# Fitting a minibinder to a bacterial PH domain-containing protein

How does a small helical protein grip a surface that is oily in patches and charged in between? That was the chemical problem at this site, on a PH domain-containing protein from Sphingobacteriaceae. Isoleucine, leucine and tyrosine offered places to pack, but lysine and arginine lay close by, and burying a polar group without a partner is costly.

The target sequence was: MRANLTREDFEEWLFAMSEKLEEFTNFFEQETSKKLSYSPQSIDDVEEWLLVKFSSTEEILKAEHQYTLDLVSRYIGETFRENLRGKWDIDLEHEKDIYYHLPVVVADKGSRPIAPYPLITASVNKRGGSYIGAVLNHALRGGN

The starting binder, 64 residues long, was: MIDVNKLSKKEKIKVLKEIKETSDKKELFQSAIDILEKADDDDELPSDEAFQHIYTYGLSEKNQ

Computed backbone of the complex, before any changes:
Amino acid sequence: MRANLTREDFEEWLFAMSEKLEEFTNFFEQETSKKLSYSPQSIDDVEEWLLVKFSSTEEILKAEHQYTLDLVSRYIGETFRENLRGKWDIDLEHEKDIYYHLPVVVADKGSRPIAPYPLITASVNKRGGSYIGAVLNHALRGGN
Amino acid sequence: MIDVNKLSKKEKIKVLKEIKETSDKKELFQSAIDILEKADDDDELPSDEAFQHIYTYGLSEKNQ
């Protein structure tokens, strides 16, 4: 996923969402024989696959994996968006925001933004297998 | 590699302060430190998300 999206890049990124989501879910089913359902269980399945595919944060950050990272980011974020009834957003104005230029999902006004790209890299770094699911569950309970 | 899964909030702040001293993006690290310092002690997950993100950014900054 691109860390330095512009406004125009973000709108184009959103425009491609349905196509990219279908591409990833088809790929994942072919890869794992598991059908993704935009559910907490599907988040756990994707996280398990991430840990199998990427041995380290350094590995997943390589240029050759950026396309895959974008697809996974879209799927995880869309799962959050559906389950939290949120929307995609981006901060293009506040350079000091820790999620500056990263796509985020925001569930309601004033809620903490959730950036799927850092969740993926954190998951690979932590190697626990239940990190992204825990973040989703925390958000579903109205957590910050 | 540091096992970030076992760090306390105080230890996470210390790690970010150390990285900040040599970073080209000091204000970004300070923003994460501020988030951790203001976080509710009984709601650790948002603090850990911010820490993991910015810690990983720091690793990539030093990776060349």

Every structure here was computed, and every verdict on binding came from a prediction about the interface, with nothing measured.

The binder's second helix lay against a target loop carrying K96 and I98. Its third helix ran from that loop across a helical face bearing the target's P118, L119, K126 and V135. I compare each mutant with the parent sequence, meaning the best design up to that point.

## The target's loop and helical face

The first mutant was E27M+A32S+A50S. The binder's E27 had formed a salt bridge with the target's K96, while both alanines grazed the target's I98, and A50 also Y99. If I had to sum up the prediction, it would be "far worse". No reliable bound structure emerged. Losing a charge pair while putting hydroxyls beside an oily residue may have hurt, but I couldn't separate those effects.

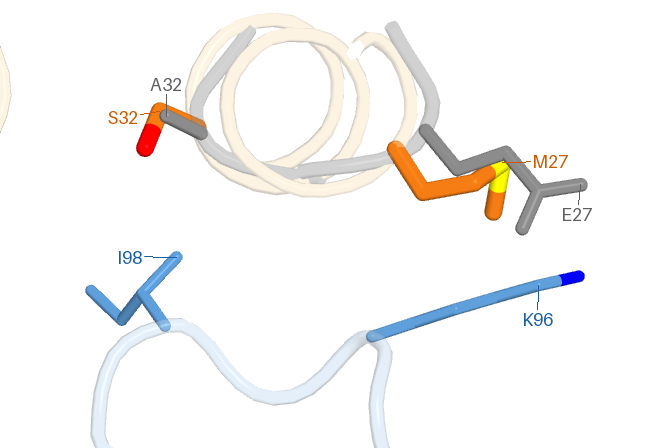
E27M and A32S, laid onto the parent's pose near K96 and I98, with old side chains in gray, new ones in orange and target residues in blue. Here and below, any dashes link polar atoms that lie close in one sampled model; the discussion ignores those that don't recur across predictions.

Q52F replaced a glutamine in the third helix that lay against the target's A122 and K126 and hydrogen-bonded to N125. This variant was predicted to gain affinity, and it became the parent sequence. The phenylalanine packed against all three residues, and the binder's E49 gained a hydrogen bond to the target's Y99, although some contacts with the target's H138 went. A ring covering alanine and the hydrocarbon stem of lysine was probably worth more than an exposed hydrogen bond.

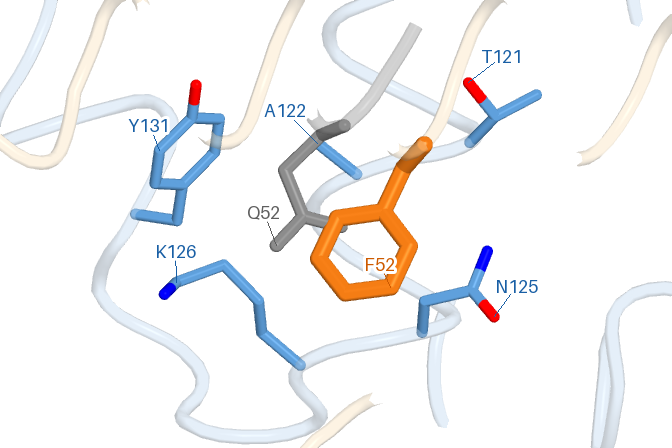
Q52F with the target's T121, A122, N125, K126 and Y131.

L28A shortened a second-helix leucine that rested on the target's I98. After this change, the modelled binder held on more loosely than its parent. Alanine only brushed the target's K96, so a methyl group was apparently too short to cover I98.

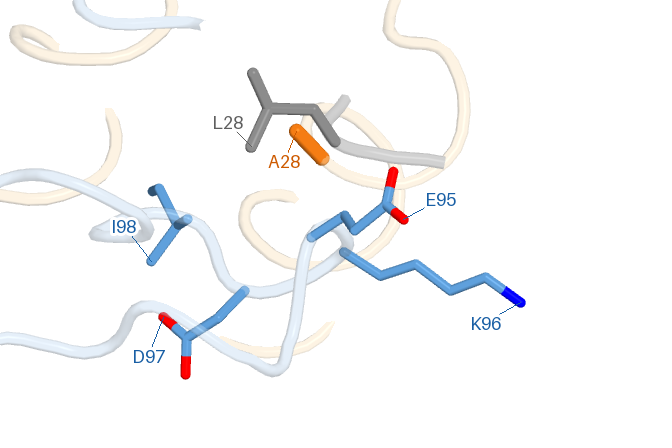
L28A beside the target's E95, K96, D97 and I98.

In A32G+I35A+D48P, the binder's A32 had skimmed the target's I98, I35 had packed against it, and D48 had paired with the target's K126. My summary of this forecast would be "much worse". The complex could not be modelled with confidence. Glycine and proline can both destabilize helices, and a packing side chain and a salt bridge were removed too, leaving several suspects.

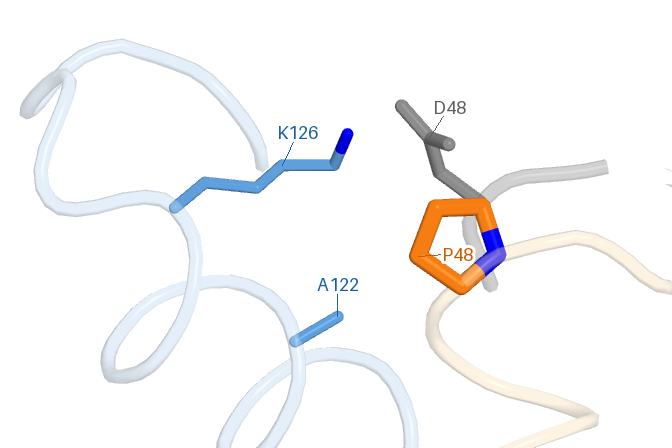
D48P near the target's A122 and K126.

## The third helix and its neighbors

L45I altered a leucine that lay on the target's Y131, A134, V135 and H138, its backbone hydrogen-bonded to Y131. The variant was expected to keep about the parent's affinity, and leucine stayed. Isoleucine retained only the packing on V135 and H138, which suggested that the exact fit here mattered little.

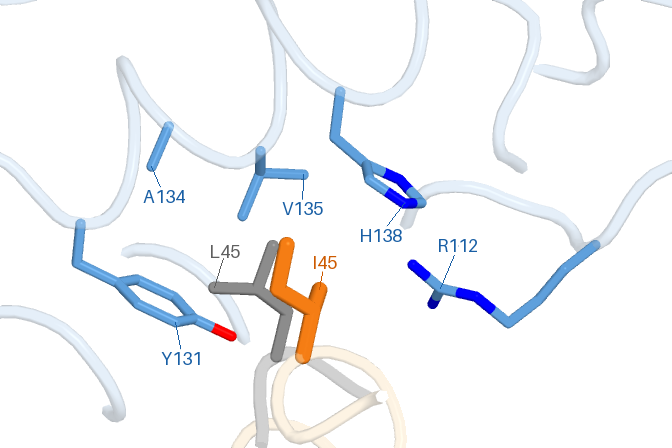
L45I among the target's R112, Y131, A134, V135 and H138.

I35W+L45F+E49M changed that leucine, the isoleucine on the target's I98, and a glutamate that bonded to the target's Y99 and lay over P118 and L119. With these changes, the binder was predicted to hold on far more loosely. Tryptophan reached the target's R112, but phenylalanine packed only on V135, and methionine settled against I114 and L119 with no bond to Y99. The binder's L28 also left I98. Added grease probably couldn't replace those specific contacts.

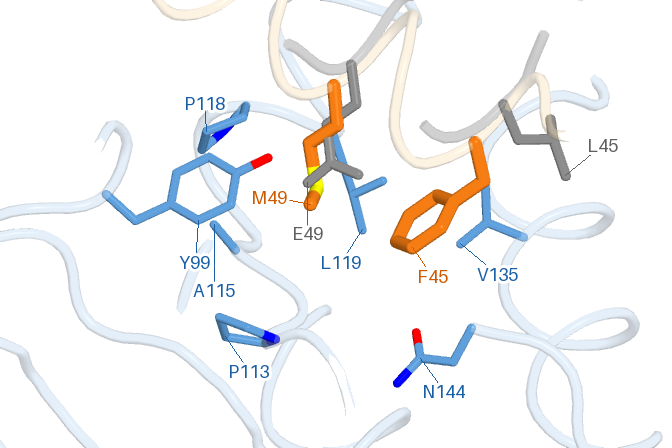
E49M and L45F with the target's Y99, P113, A115, P118, L119, V135 and N144.

Next came L28M+S31T+P46L. The binder's L28 had sat on the target's I98, S31 had bonded to the backbone of K96, and P46 had scarcely reached R112. In a word, the prediction was "better", and all three changes entered the parent sequence. Methionine spread across the target's K96, I98 and Y100, threonine kept the hydrogen bond while adding contact with I98, and leucine packed on R112. The binder's K25 also paired with the target's E95. Fuller coverage of the loop was a plausible reason, though no single change could take the credit.

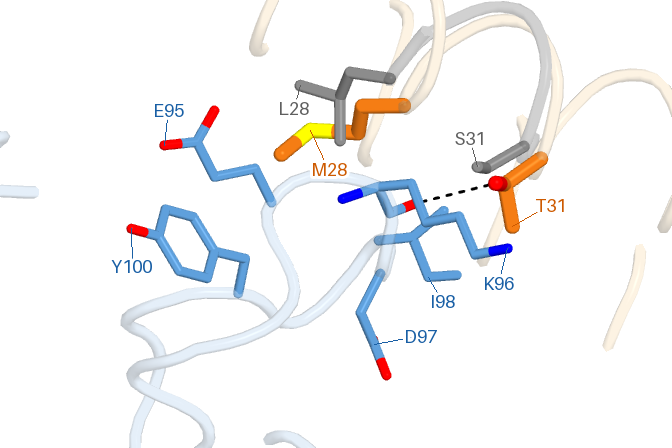
L28M and S31T against the target's E95, K96, D97, I98 and Y100.

A32M+L46F+D48Q involved the alanine at the edge of the target's I98, the new leucine on R112, and the aspartate paired with K126. This variant was predicted to lose a great deal of affinity. Methionine still hardly met I98, phenylalanine spread onto the target's I98 and Y99, and glutamine reduced the salt bridge to a hydrogen bond. Meanwhile the binder's M28 lost I98 and its F52 lost K126, so the new contacts may have displaced more useful ones.

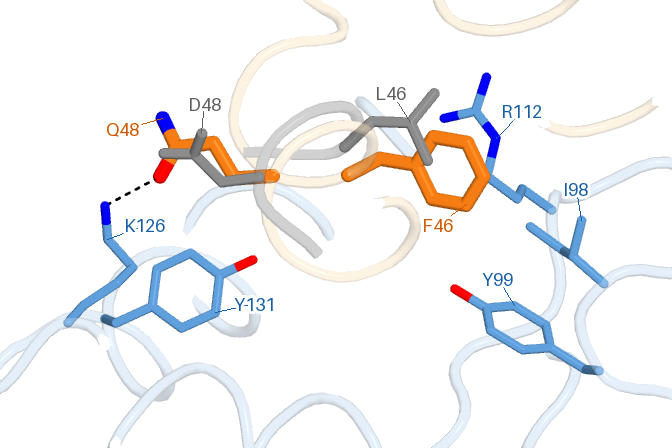
L46F and D48Q with the target's I98, Y99, R112, K126 and Y131.

For E27W+H53V+Y57W, the binder's E27 had leaned on the target's K96, and its Y57 had brushed the target's M1. Its H53 had bonded to the backbone of the target's I98 while packing on I98, Y99 and P118. After these changes, the computed grip was far weaker, and there was no trustworthy model of the complex. Valine cannot make histidine's side-chain hydrogen bond, but either tryptophan could also have been responsible.

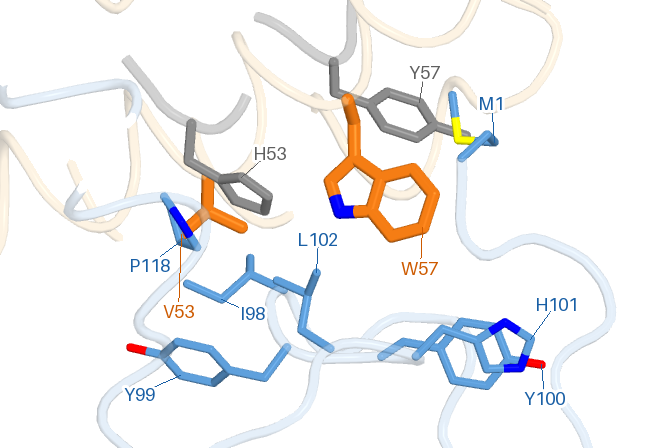
H53V and Y57W near the target's M1, I98, Y99, Y100, H101, L102 and P118.

## Both ends of the third helix, and the middle

L59M changed a leucine that rested on the target's T57. My one word for this prediction would be "neutral", and the parent stood. Methionine touched both T57 and E58 on the target, so either nonpolar chain seemed adequate. The salt bridge from the binder's E49 to the target's R112 disappeared with no evident net cost.

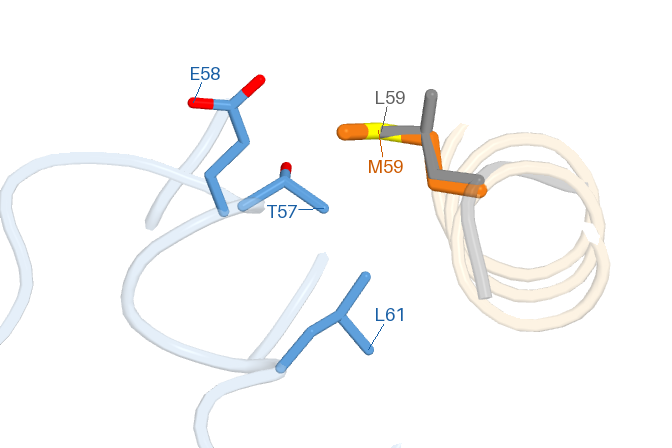
L59M beside the target's T57, E58 and L61.

L45T+E49D+A50L altered the leucine on the target's V135 patch, the glutamate linking Y99 and R112, and an alanine just touching I98. The variant was expected to lose much of its affinity. Threonine packed only on V135, and aspartate kept the Y99 bond but lost its packing and salt bridge. The new leucine reached I98, while the binder's M28 and H53 stopped packing there. I suspected crowding around I98, compounded by the two shortened side chains.

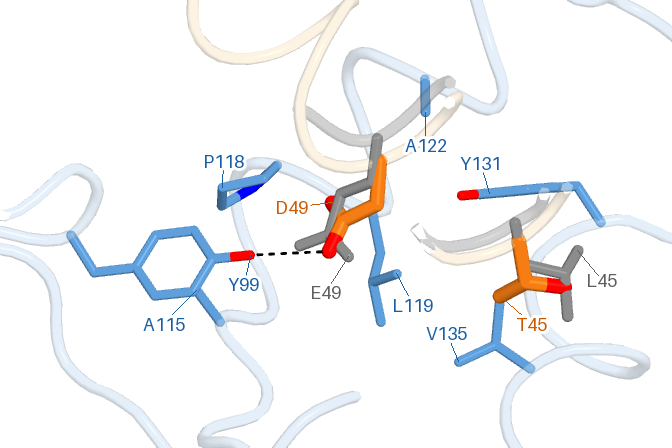
E49D and L45T with the target's Y99, A115, P118, L119, A122, Y131 and V135.

L45W put a large ring in place of the leucine on the target's Y131, A134, V135 and H138. Afterward, the modelled binder held on about as tightly as before, so leucine remained. Tryptophan kept the backbone bond to Y131 and packed on V135 and H138. This patch seemed to have room for bulk without rewarding it.

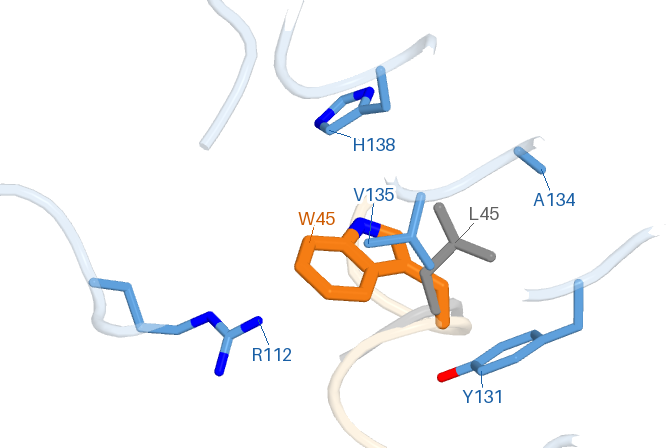
L45W among the target's R112, Y131, A134, V135 and H138.

In I35M+E49D+H53F, the binder's I35 had by now only grazed the target's I98, E49 had linked Y99 and R112, and H53 had bonded to the I98 backbone. I would sum up this prediction as "worse". Methionine packed on I98, and phenylalanine extended to the target's L102 and Y117 but lacked the hydrogen bond. Aspartate held Y99 and lost R112, and the binder's K25 parted from the target's E95. Broader packing apparently did not repay the losses.

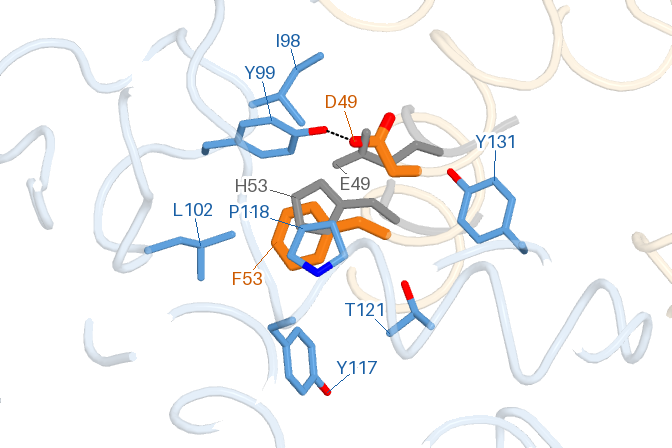
E49D and H53F with the target's I98, Y99, L102, Y117, P118, T121 and Y131.

L45Y+E49T+H53L replaced the three residues hydrogen-bonded to the target's Y131, Y99 and I98, respectively. This variant was predicted to suffer a large drop in affinity. All of those bonds vanished, although tyrosine packed on the target's L119 and V135, threonine on Y99 and P118, and leucine on I98 and its surroundings. The binder's M28 also came off I98. Those polar contacts may have been keeping the helix in register.

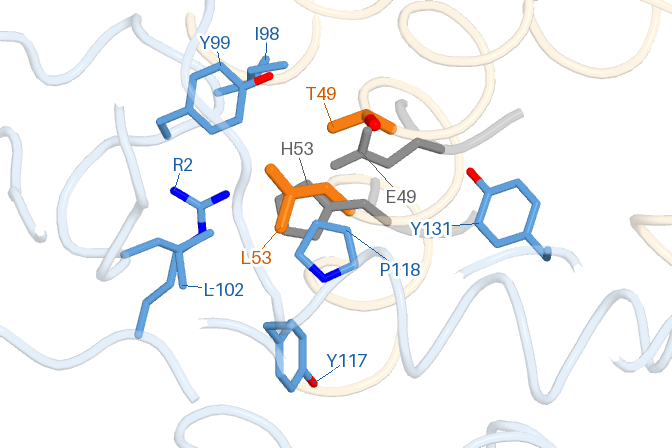
H53L and E49T with the target's R2, I98, Y99, L102, Y117, P118 and Y131.

## The rim of the site and the target's loop

L45I+L59N+S60I changed the leucine on the target's V135 patch, the leucine on T57, and a serine against L61. With these changes, the computed hold was much looser. Both isoleucines stayed in contact, but asparagine found no lasting partner. The binder's T56 lost the target's L61, and its K25 lost E95. Since L45I alone had been neutral, the trouble more likely lay at positions 59 and 60, or in the combination.

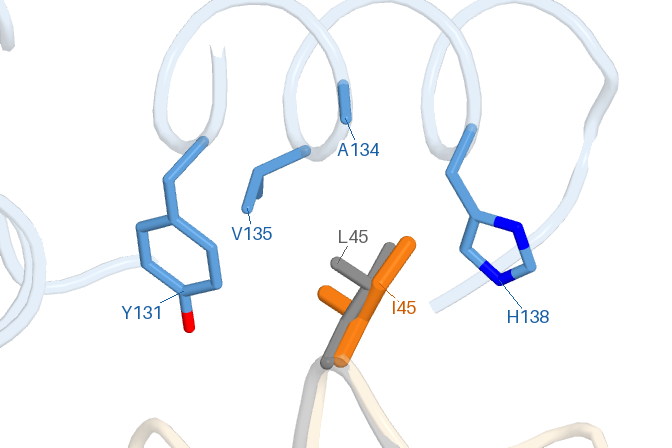
L45I beside the target's Y131, A134, V135 and H138.

In N5S+S47A+S60Q, the binder's N5 had bonded to the backbone of the target's N125, S47 had had no regular partner, and S60 had touched L61. My word for this prediction would be "better", and the mutant became the parent sequence. The new serine only brushed N125, alanine made no steady contact, and glutamine stayed on L61. The binder's D48 gained packing on the target's K126, and E49 a backbone bond to Y131. The contacts hardly explained the gain, though alanine and glutamine both favor helices more than serine does.

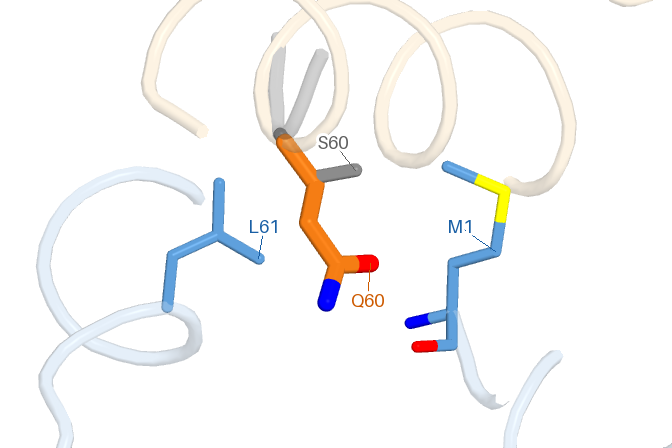
S60Q near the target's M1 and L61.

M28R put a charge in place of the methionine spanning the target's K96, I98 and Y100. The variant was predicted to lose affinity heavily. No convincing bound arrangement was found. Arginine was probably a poor match for oily I98, and it may have been repelled by K96.

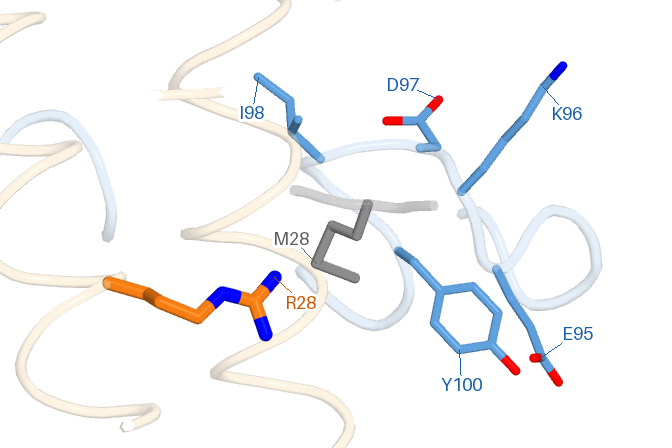
M28R, laid onto the parent's pose beside the target's E95, K96, D97, I98 and Y100.

## The whole interface

The best design carried Q52F, L28M+S31T+P46L and N5S+S47A+S60Q. It was predicted to bind far better than the starting design, with a confidently modelled interface.

Its sequence was: MIDVSKLSKKEKIKVLKEIKETSDKKEMFQTAIDILEKADDDDELLADEAFFHIYTYGLQEKNQ

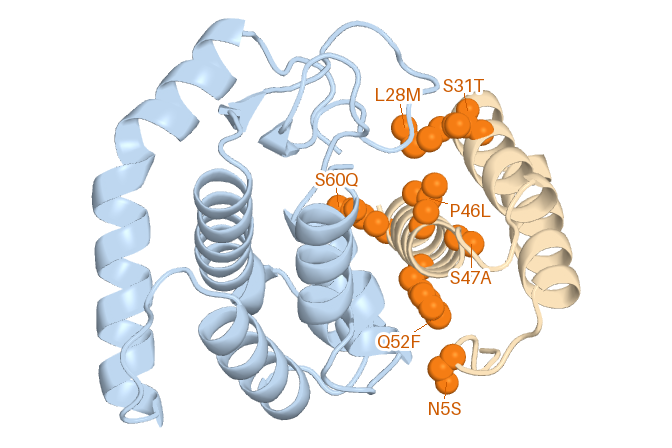
The final complex, with the target in pale blue, the binder in pale orange and side chains that differ from the start as orange spheres.

So what did this target want? On its loop around I98, the predictions favored a long nonpolar side chain at binder position 28, where alanine and arginine each did harm. The best design supported it with a hydroxyl at 31, bonded to the target's K96 backbone. On the helical face, they favored phenylalanine at binder position 52, over the target's A122, N125 and K126.

The predictions also favored keeping the binder's polar anchors: H53 for the target's I98 backbone, E49 for Y99, and D48 for K126. Every mutant that replaced one fared worse, though always with other changes present. Binder position 45 accepted leucine, isoleucine or tryptophan, and 59 accepted leucine or methionine. The things to avoid, on this computed evidence, were a short or positively charged side chain at 28, trading those anchors for extra packing, and combinations that pulled residue 28 away from the target's I98.